Engineer: A histidine stands out near the end of an alanine-rich helix in our target, a protein kinase domain-containing protein from Streptomyces.

The target is: MIQPLPPGRARLTGPYQLLGLLGAGGMGEVFLARPAAGPSALVALKTVRPDLDLDDGFRVRFRREIAAAEAVRSPHTAALVGGDASARLPWLATEYVPGPSLAEAVARGGPLPEPVVRALGAGLALALADMHAVRVLHRDLKPGNVLLGPDGPKVIDFGIA

The starting 80-residue minibinder is: DWPSWYANFSDKDVLKALKKFLKEYFKDGGDGSEVIRFLKEIFKLLSKSSKDDDDLSKAFKSLEKLIKKWFKKFDDDDDD

Predicted structure:
């Protein structure tokens, strides 16, 4: 689930030391990280791949994701810890949610037990309610964007793509 | 074993959560088309992820039909 850092990847991004890779997409990577200084609370740090050409549109979308993560307060989303869309490599840090994504859980174990499916439906509806209360709509909700945390499902990645 | 949070939900709890979502989404006359698309995606995933008991699938299918009925513009339109 947690993979080694890509070869040659710098160990610092913003104020965080990268510890491992949690996921990668076409435009970005998500890392397990901790503060380089101060109390050691784990975060999920989303940033861009270093080899991408960052245009104005990308930074606008990244800034909007930070704003959305800051605005949404829900037990069913990952809370914003910090972010900087203006950095040379933009980054966004949220609380780390231990547990697999829904996509990983289904791929590994197949169909989920009925009580779990019921709980997922409820938790996701509550997440959507909290997001819509601040006028944030997830435009790319998919199984990879739902983490199965110990205290319920957590919606991540409000659709930067 | 699943964490205890996941073990304690009934169909009534799911419907209560969906009612809260719908109330929040439509209190200002929101556009429901993305709500329906989102619920279709969740329903599709949950139906494939459920054990081979189709009662939960039927419940979500009934909820989808009810939501579509509420938001006529979200049905594939034929005349209106």
């Amino acid at each position: 689930m947690i993979q080694p850092l890509p070869p040659g990847r710098a160990r610092l991004t913003g104020p965080y030391q990268l510890l491992g890779l949690l996921g990668a997409g076409g435009m970005g990577e998500v890392f397990l990280a901790r503060p380089a200084a101060g109390p050691s609370a784990l975060v999920a740090l989303k940033t861009v791949r270093p080899d991408l050409d960052l245009d104005d549109g990308f930074r606008v979308r990244f800034r909007r994701e930070i704003a959305a993560a800051e605005a949404v307060r829900s037990p069913h989303t990952a809370a914003l810890v910090g972010g900087d869309a203006s950095a040379r490599l933009p980054w966004l840090a949220t609380e780390y949610v231990p547990g697999p994504s829904l996509a990983e859980a289904v791929a590994r174990g197949g169909p989920l037990p009925e009580p779990v499916v019921r709980a997922l439906g409820a938790g996701l509806a509550l997440a959507l309610a909290d997001m819509h209360a601040v006028r944030v709509l997830h435009r790319d909700l998919k199984p990879g964007n739902v983490l199965l945390g110990p205290d319920g499902p957590k919606v991540i990645d409000f659709g930067i793509a | 074993d699943w964490p205890s949070w996941y073990a304690n939900f009934s169909d009534k709890d799911v419907l209560k959560a969906l009612k809260k979502f719908l109330k929040e989404y439509f209190k200002d006359g929101g556009d429901g088309s993305e709500v329906i698309r989102f619920l279709k995606e969740i329903f599709k995933l949950l139906s494939k992820s459920s054990k081979d008991d189709d009662d939960l699938s039927k419940a979500f299918k009934s909820l989808e039909k009810l939501i579509k009925k509420w938001f006529k513009k979200f049905d594939d339109d034929d005349d209106d």

Analyst: Every structure and outcome here is a computational estimate, and none has been measured. Each trial is compared with the reference, the best design so far.

Engineer: What does Tyr25Lys/Phe60Ile do, in the binder's first and third helices?

Analyst: It gives a poorer predicted binder. Two aromatic rings go, but neither design docks reliably, so contacts cannot explain why.

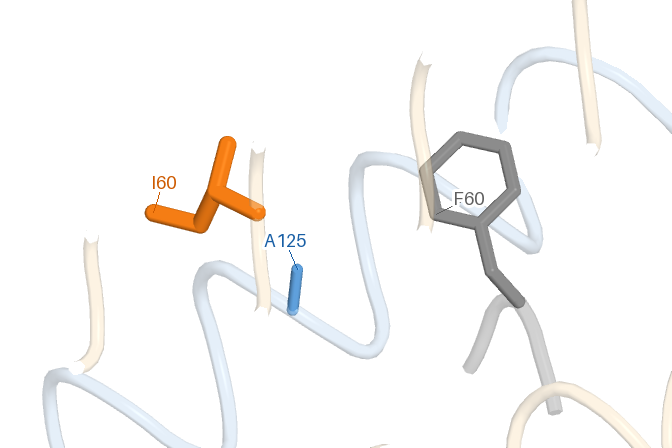
Phe60Ile near target Ala125, with the old binder laid onto the new pose, the old side chain gray, the new orange and target residues blue. Throughout, dashed lines are the polar contacts of just the one model drawn; the description keeps to bonds found in a majority of the models.

Engineer: And Pro3Met/Tyr6Thr/Glu34Trp/Lys48Val, across the opening loop and second helix?

Analyst: Predicted binding is about the same. There is still no dependable interface, and the start remains the reference.

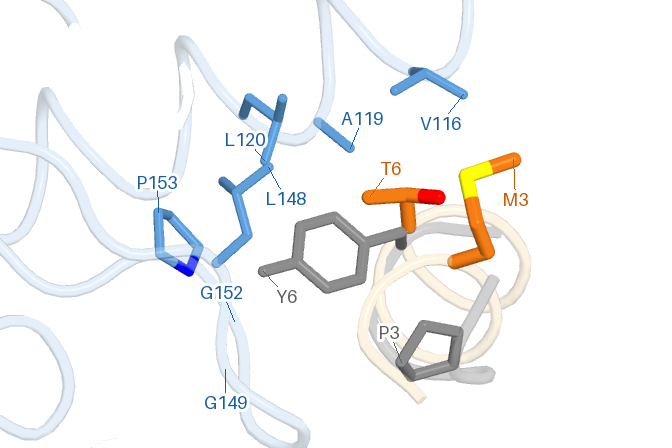
Tyr6Thr and Pro3Met with target Val116, Ala119 and Pro153.

Engineer: What about Arg37Tyr, in the second helix?

Analyst: Again the prediction hardly moves. Trading a positive charge for a ring leaves the docking unsettled, and the replacement is dropped.

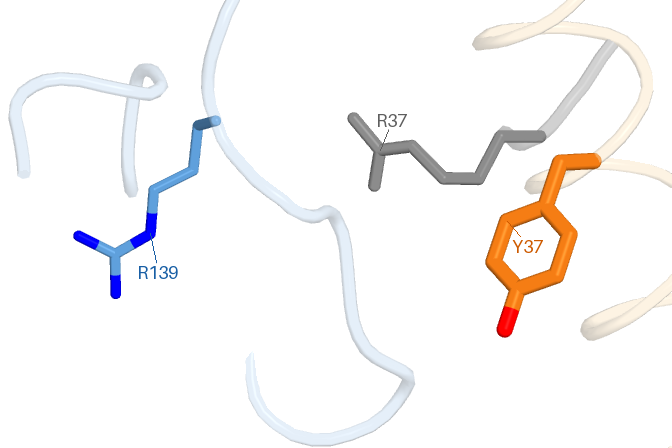
Arg37Tyr with target Arg139.

Engineer: How does Phe9Val fare, in the opening loop?

Analyst: It makes a better predicted binder and becomes the reference. The binder now takes a definite position, with its Val9 against target Ala119. Perhaps the smaller side chain lets the loop settle against the target helix.

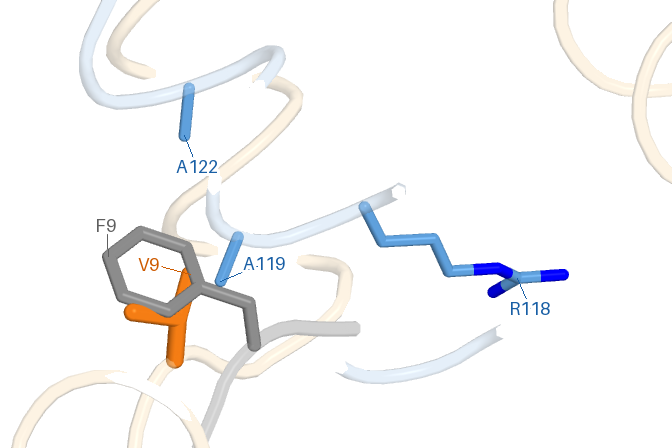
Phe9Val with target Arg118, Ala119 and Ala122.

Engineer: What follows from Tyr6Glu/Asp28Tyr, both in loops?

Analyst: Binding is less likely, by the model, and the docking turns uncertain. In the reference, binder Tyr6 lies against target Val116, Ala119, Gly152 and Pro153 and hydrogen-bonds to the backbone of Gly149 and Gly152. Glutamate probably suits that nonpolar patch badly, though replacing binder Asp28, which grazes target His132, could contribute.

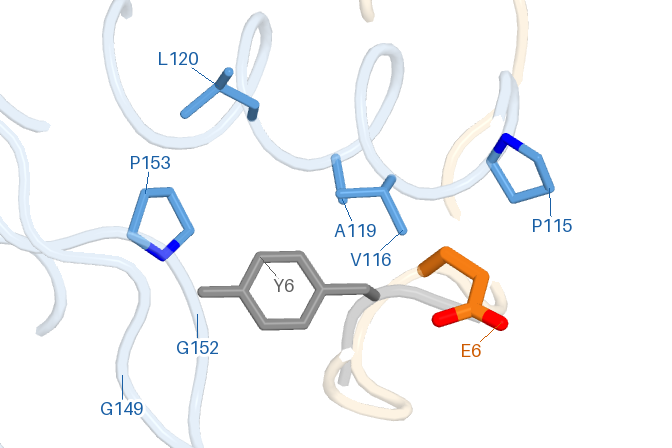
Tyr6Glu with target Val116, Gly149 and Gly152.

Engineer: And Ala17Ile/Phe21Tyr, in the first helix?

Analyst: That is a poorer predicted binder, with no settled placement. Binder Ala17 meets target Ala122 and Leu126, while binder Phe21 covers target Ala125, Leu128 and Ala129. Isoleucine may crowd the helices, or the new hydroxyl may lack a partner; the trial cannot separate them.

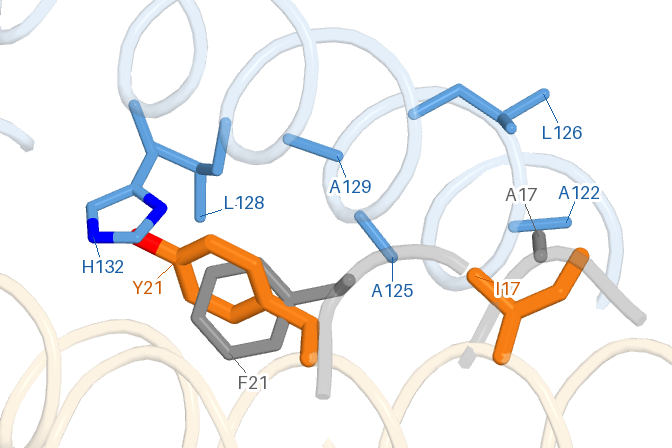
Phe21Tyr and Ala17Ile with target Ala122, Ala125 and Leu128.

Engineer: What about Glu24Lys/Ser49Asp, in the first and second helices?

Analyst: By the model, it is less likely to bind, and its position is unclear. Binder Glu24 rests on target Ala129 and Ala133, and binder Ser49 touches target Leu112, their backbones hydrogen-bonded. A charge beside that leucine may be costly, as may the charge reversal.

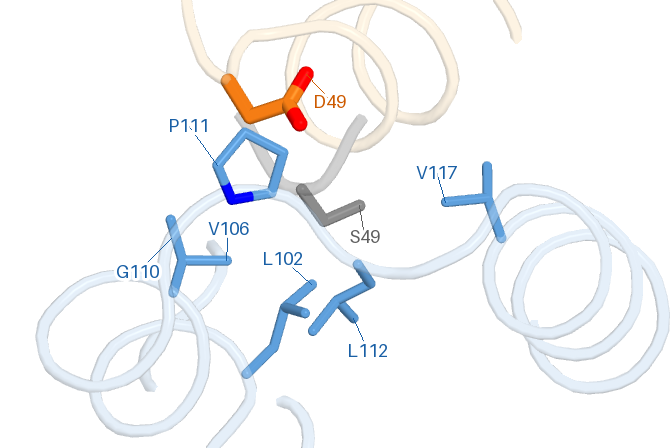
Ser49Asp with target Leu102, Val106 and Leu112, the variant laid onto the earlier pose.

Engineer: How about Lys20Glu/Glu24Asp, in the first helix?

Analyst: A poorer predicted binder results, without reliable docking. Binder Lys20 forms a salt bridge with target Asp130, which glutamate would probably repel. The shorter binder Asp24 might also fall short of the target alanines.

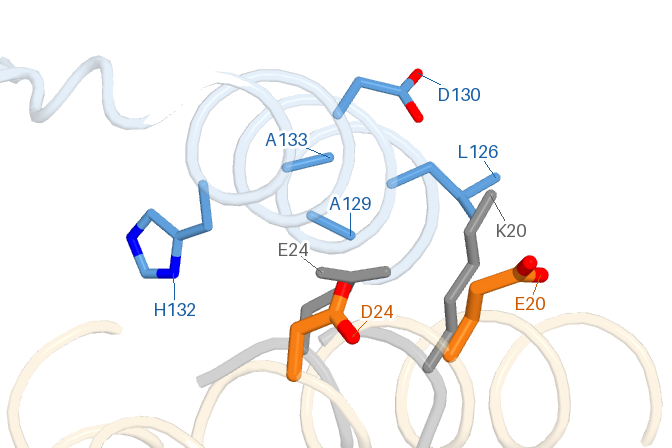
Glu24Asp and Lys20Glu with target Ala129, Asp130 and Ala133.

Engineer: And Val9Ala/Leu46Lys, in the opening loop and second helix?

Analyst: The prediction is roughly level, so the reference stays. Binder Ala9 still meets target Ala119, but Lys46 only brushes target Val117, where leucine sits snugly. Among other shifts, binder Leu45 gains packing and a backbone hydrogen bond with target Leu112 while binder Ser49 loses its packing there, so gains may offset losses.

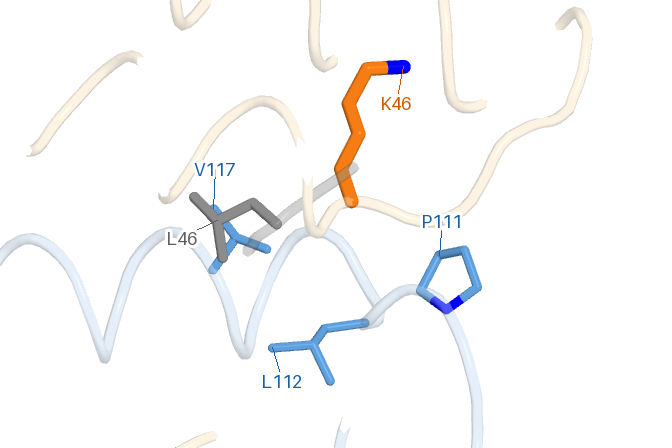
Leu46Lys with target Pro111, Leu112 and Val117, the old binder laid onto the new pose.

Engineer: What does Tyr6Gly do alone?

Analyst: It makes binding less likely, by the model, and the defined interface disappears. This isolates binder Tyr6: glycine removes its ring and hydroxyl and probably loosens the loop.

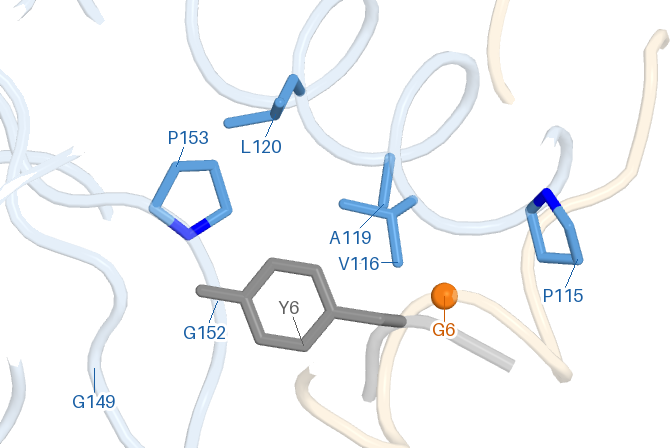
Tyr6Gly with target Val116, Gly152 and Pro153.

Engineer: And Trp2Ile/Tyr6Leu, in the same loop?

Analyst: That is a far poorer predicted binder, with no clear placement. Binder Trp2 spreads over target Leu112, Pro113, Val116 and Leu148. Both replacements are hydrophobic, suggesting that this loop also needs broad rings, the tyrosine's hydrogen bonds, or both.

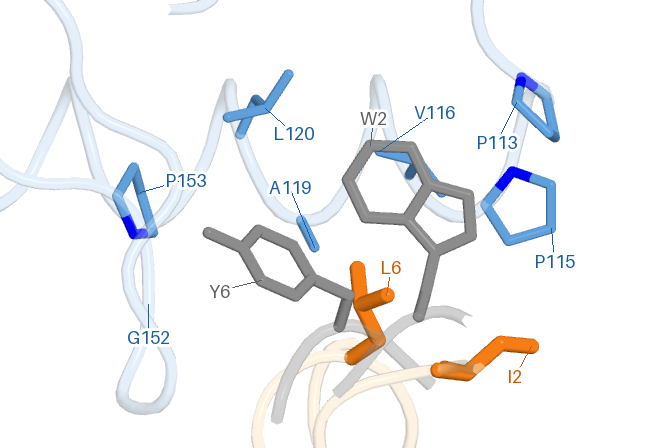
Tyr6Leu and Trp2Ile with target Pro113, Val116 and Ala119.

Engineer: What about Leu18Ile/Phe21Trp/Phe38Tyr/Leu45Ile, across the first two helices?

Analyst: It is more likely to bind, by the model, and all four carry forward. Binder Trp21 and Tyr38 keep the phenylalanines' contacts and each hydrogen-bonds to target His132, with Tyr38 also bonding to the target's His138 backbone. Binder Ile45 trades target Leu102 for Leu124, Leu141 and Lys142, keeping Pro143, while binder Ile18 still only skims target Ala125. Rings with polar groups plausibly suit the histidine end of this patch, but no replacement earns separate credit.

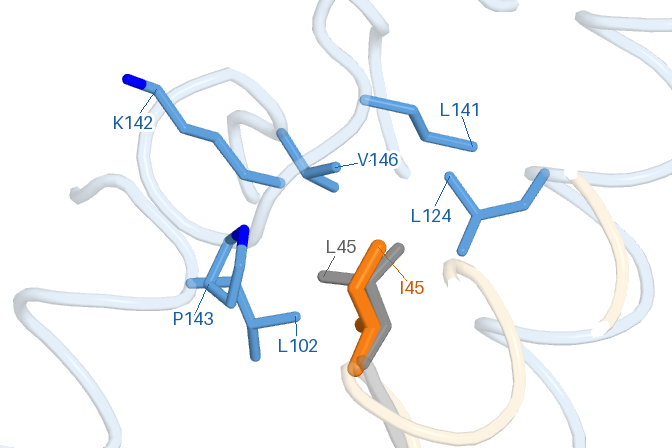
Leu45Ile with target Leu102, Leu124, Leu141 and Pro143.

Engineer: How does Trp2Leu/Asp28Glu/Ile45Val/Ser50Phe fare, in the loops and second helix?

Analyst: It is a much poorer predicted binder and no longer docks reliably. Binder positions 2 and 45 lose nonpolar surface, and Asp28, now salt-bridged to target Arg135, is lengthened. A bulky ring also arrives where binder Ser50 lightly touches target Pro111, Leu112 and Val117. Any of these could be responsible.

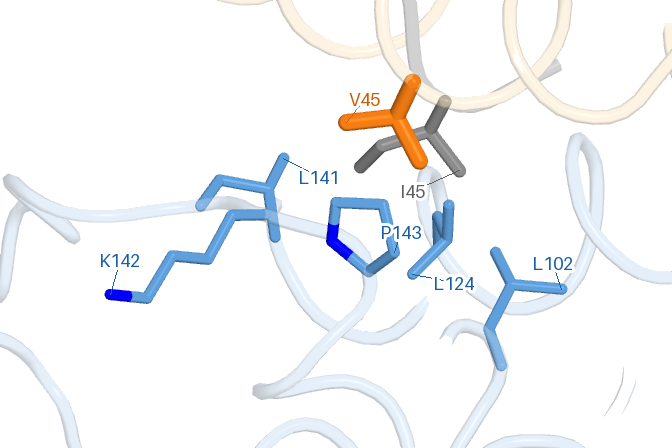
Ile45Val with target Leu124, Leu141 and Pro143.

Engineer: And Glu34Ile/Ser49Val, in the second helix?

Analyst: This better predicted binder becomes the reference. Binder Val49 keeps the contacts with target Leu112 and adds Leu102 and Val106, a cluster that should suit valine. Binder Ile34 just reaches target Leu137, where glutamate has no steady contact. The gain comes despite binder Tyr38 losing its hydrogen bond to target His132.

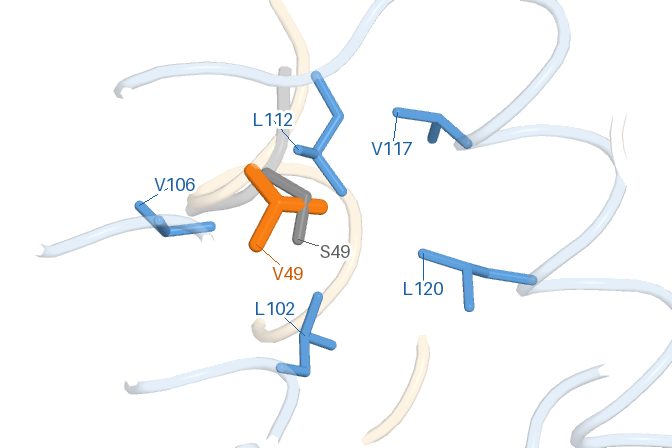
Ser49Val with target Leu102, Val106 and Leu112.

Engineer: What of Val35Ala/Ser50Ala, in the second helix and the loop after it?

Analyst: Binding is more likely, by the model, and both are kept. The contacts do not explain it: binder position 35 has no steady partner either way, and Ala50 meets target Val117 as serine does. Binder Asp55 even approaches the like-charged target Glu114.

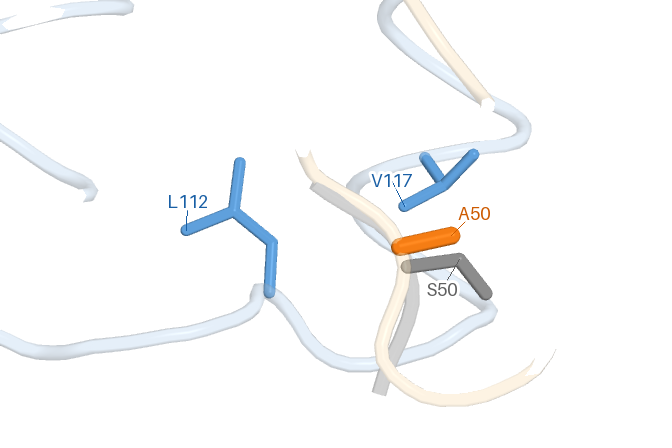
Ser50Ala with target Leu112 and Val117.

Engineer: And Ile18Phe/Ile42Val, in the first and second helices?

Analyst: The pair gives a better predicted binder and carries forward. Binder Phe18 covers target Gly121 as well as Ala125, while binder Val42 keeps target Leu124 but gives up Leu128. Glycine leaves room for a ring, and the smaller valine may help accommodate it.

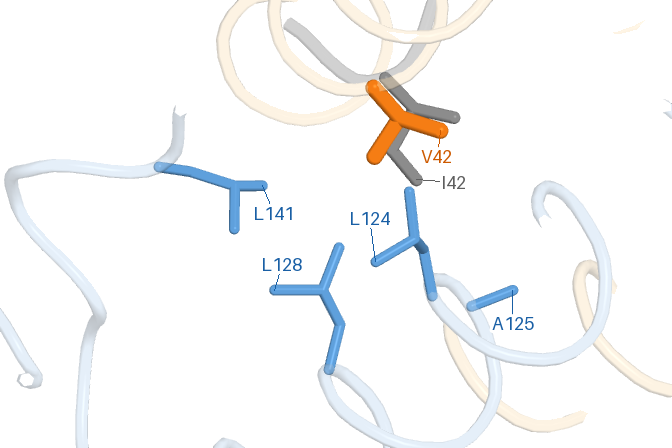
Ile42Val with target Leu124, Ala125 and Leu128.

Engineer: Which design is best overall?

Analyst: That last one, a far better predicted binder than the start, with a confidently modelled interface. It carries Phe9Val/Leu18Phe/Phe21Trp/Glu34Ile/Val35Ala/Phe38Tyr/Ile42Val/Leu45Ile/Ser49Val/Ser50Ala.

Its sequence is: DWPSWYANVSDKDVLKAFKKWLKEYFKDGGDGSIAIRYLKEVFKILSKVAKDDDDLSKAFKSLEKLIKKWFKKFDDDDDD

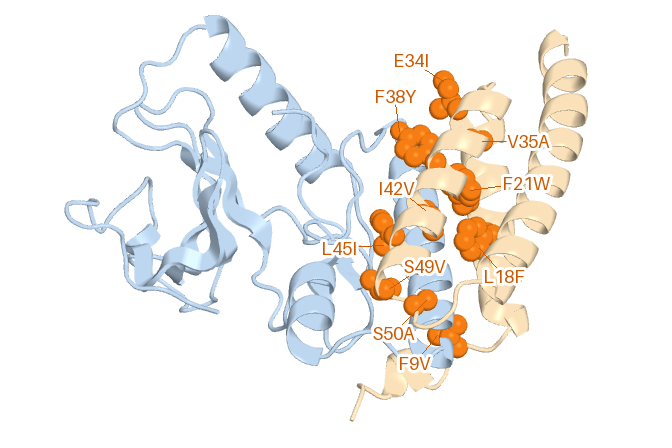
The final complex, target pale blue and binder pale orange, with side chains that differ from the start as orange spheres.

Engineer: So what does this target want from a binder?

Analyst: The predictions favor broad nonpolar coverage of its alanine-rich helix. In the binder's opening loop, that means aromatic Trp2 and Tyr6 around target Val116, with the tyrosine bonding to nearby backbone, and a small side chain at position 9. Positions 6 and 9 have the clearest evidence, from single replacements.

Along the binder's helices, the combined replacements favor Phe18 over target Gly121, and hydrogen-bonding rings at 21 and 38 near target His132. Aliphatic side chains at binder positions 42, 45, 46 and 49 meet the target's leucines and valines, while binder Asp11 and Asp28 pair with target Arg118 and Arg135.

The predictions argue against stripping the rings from binder positions 2 and 6 or keeping phenylalanine at 9. More tentatively, since those replacements come in groups, they discourage bulk at 17 or 50 and negative charge at 20 or 49.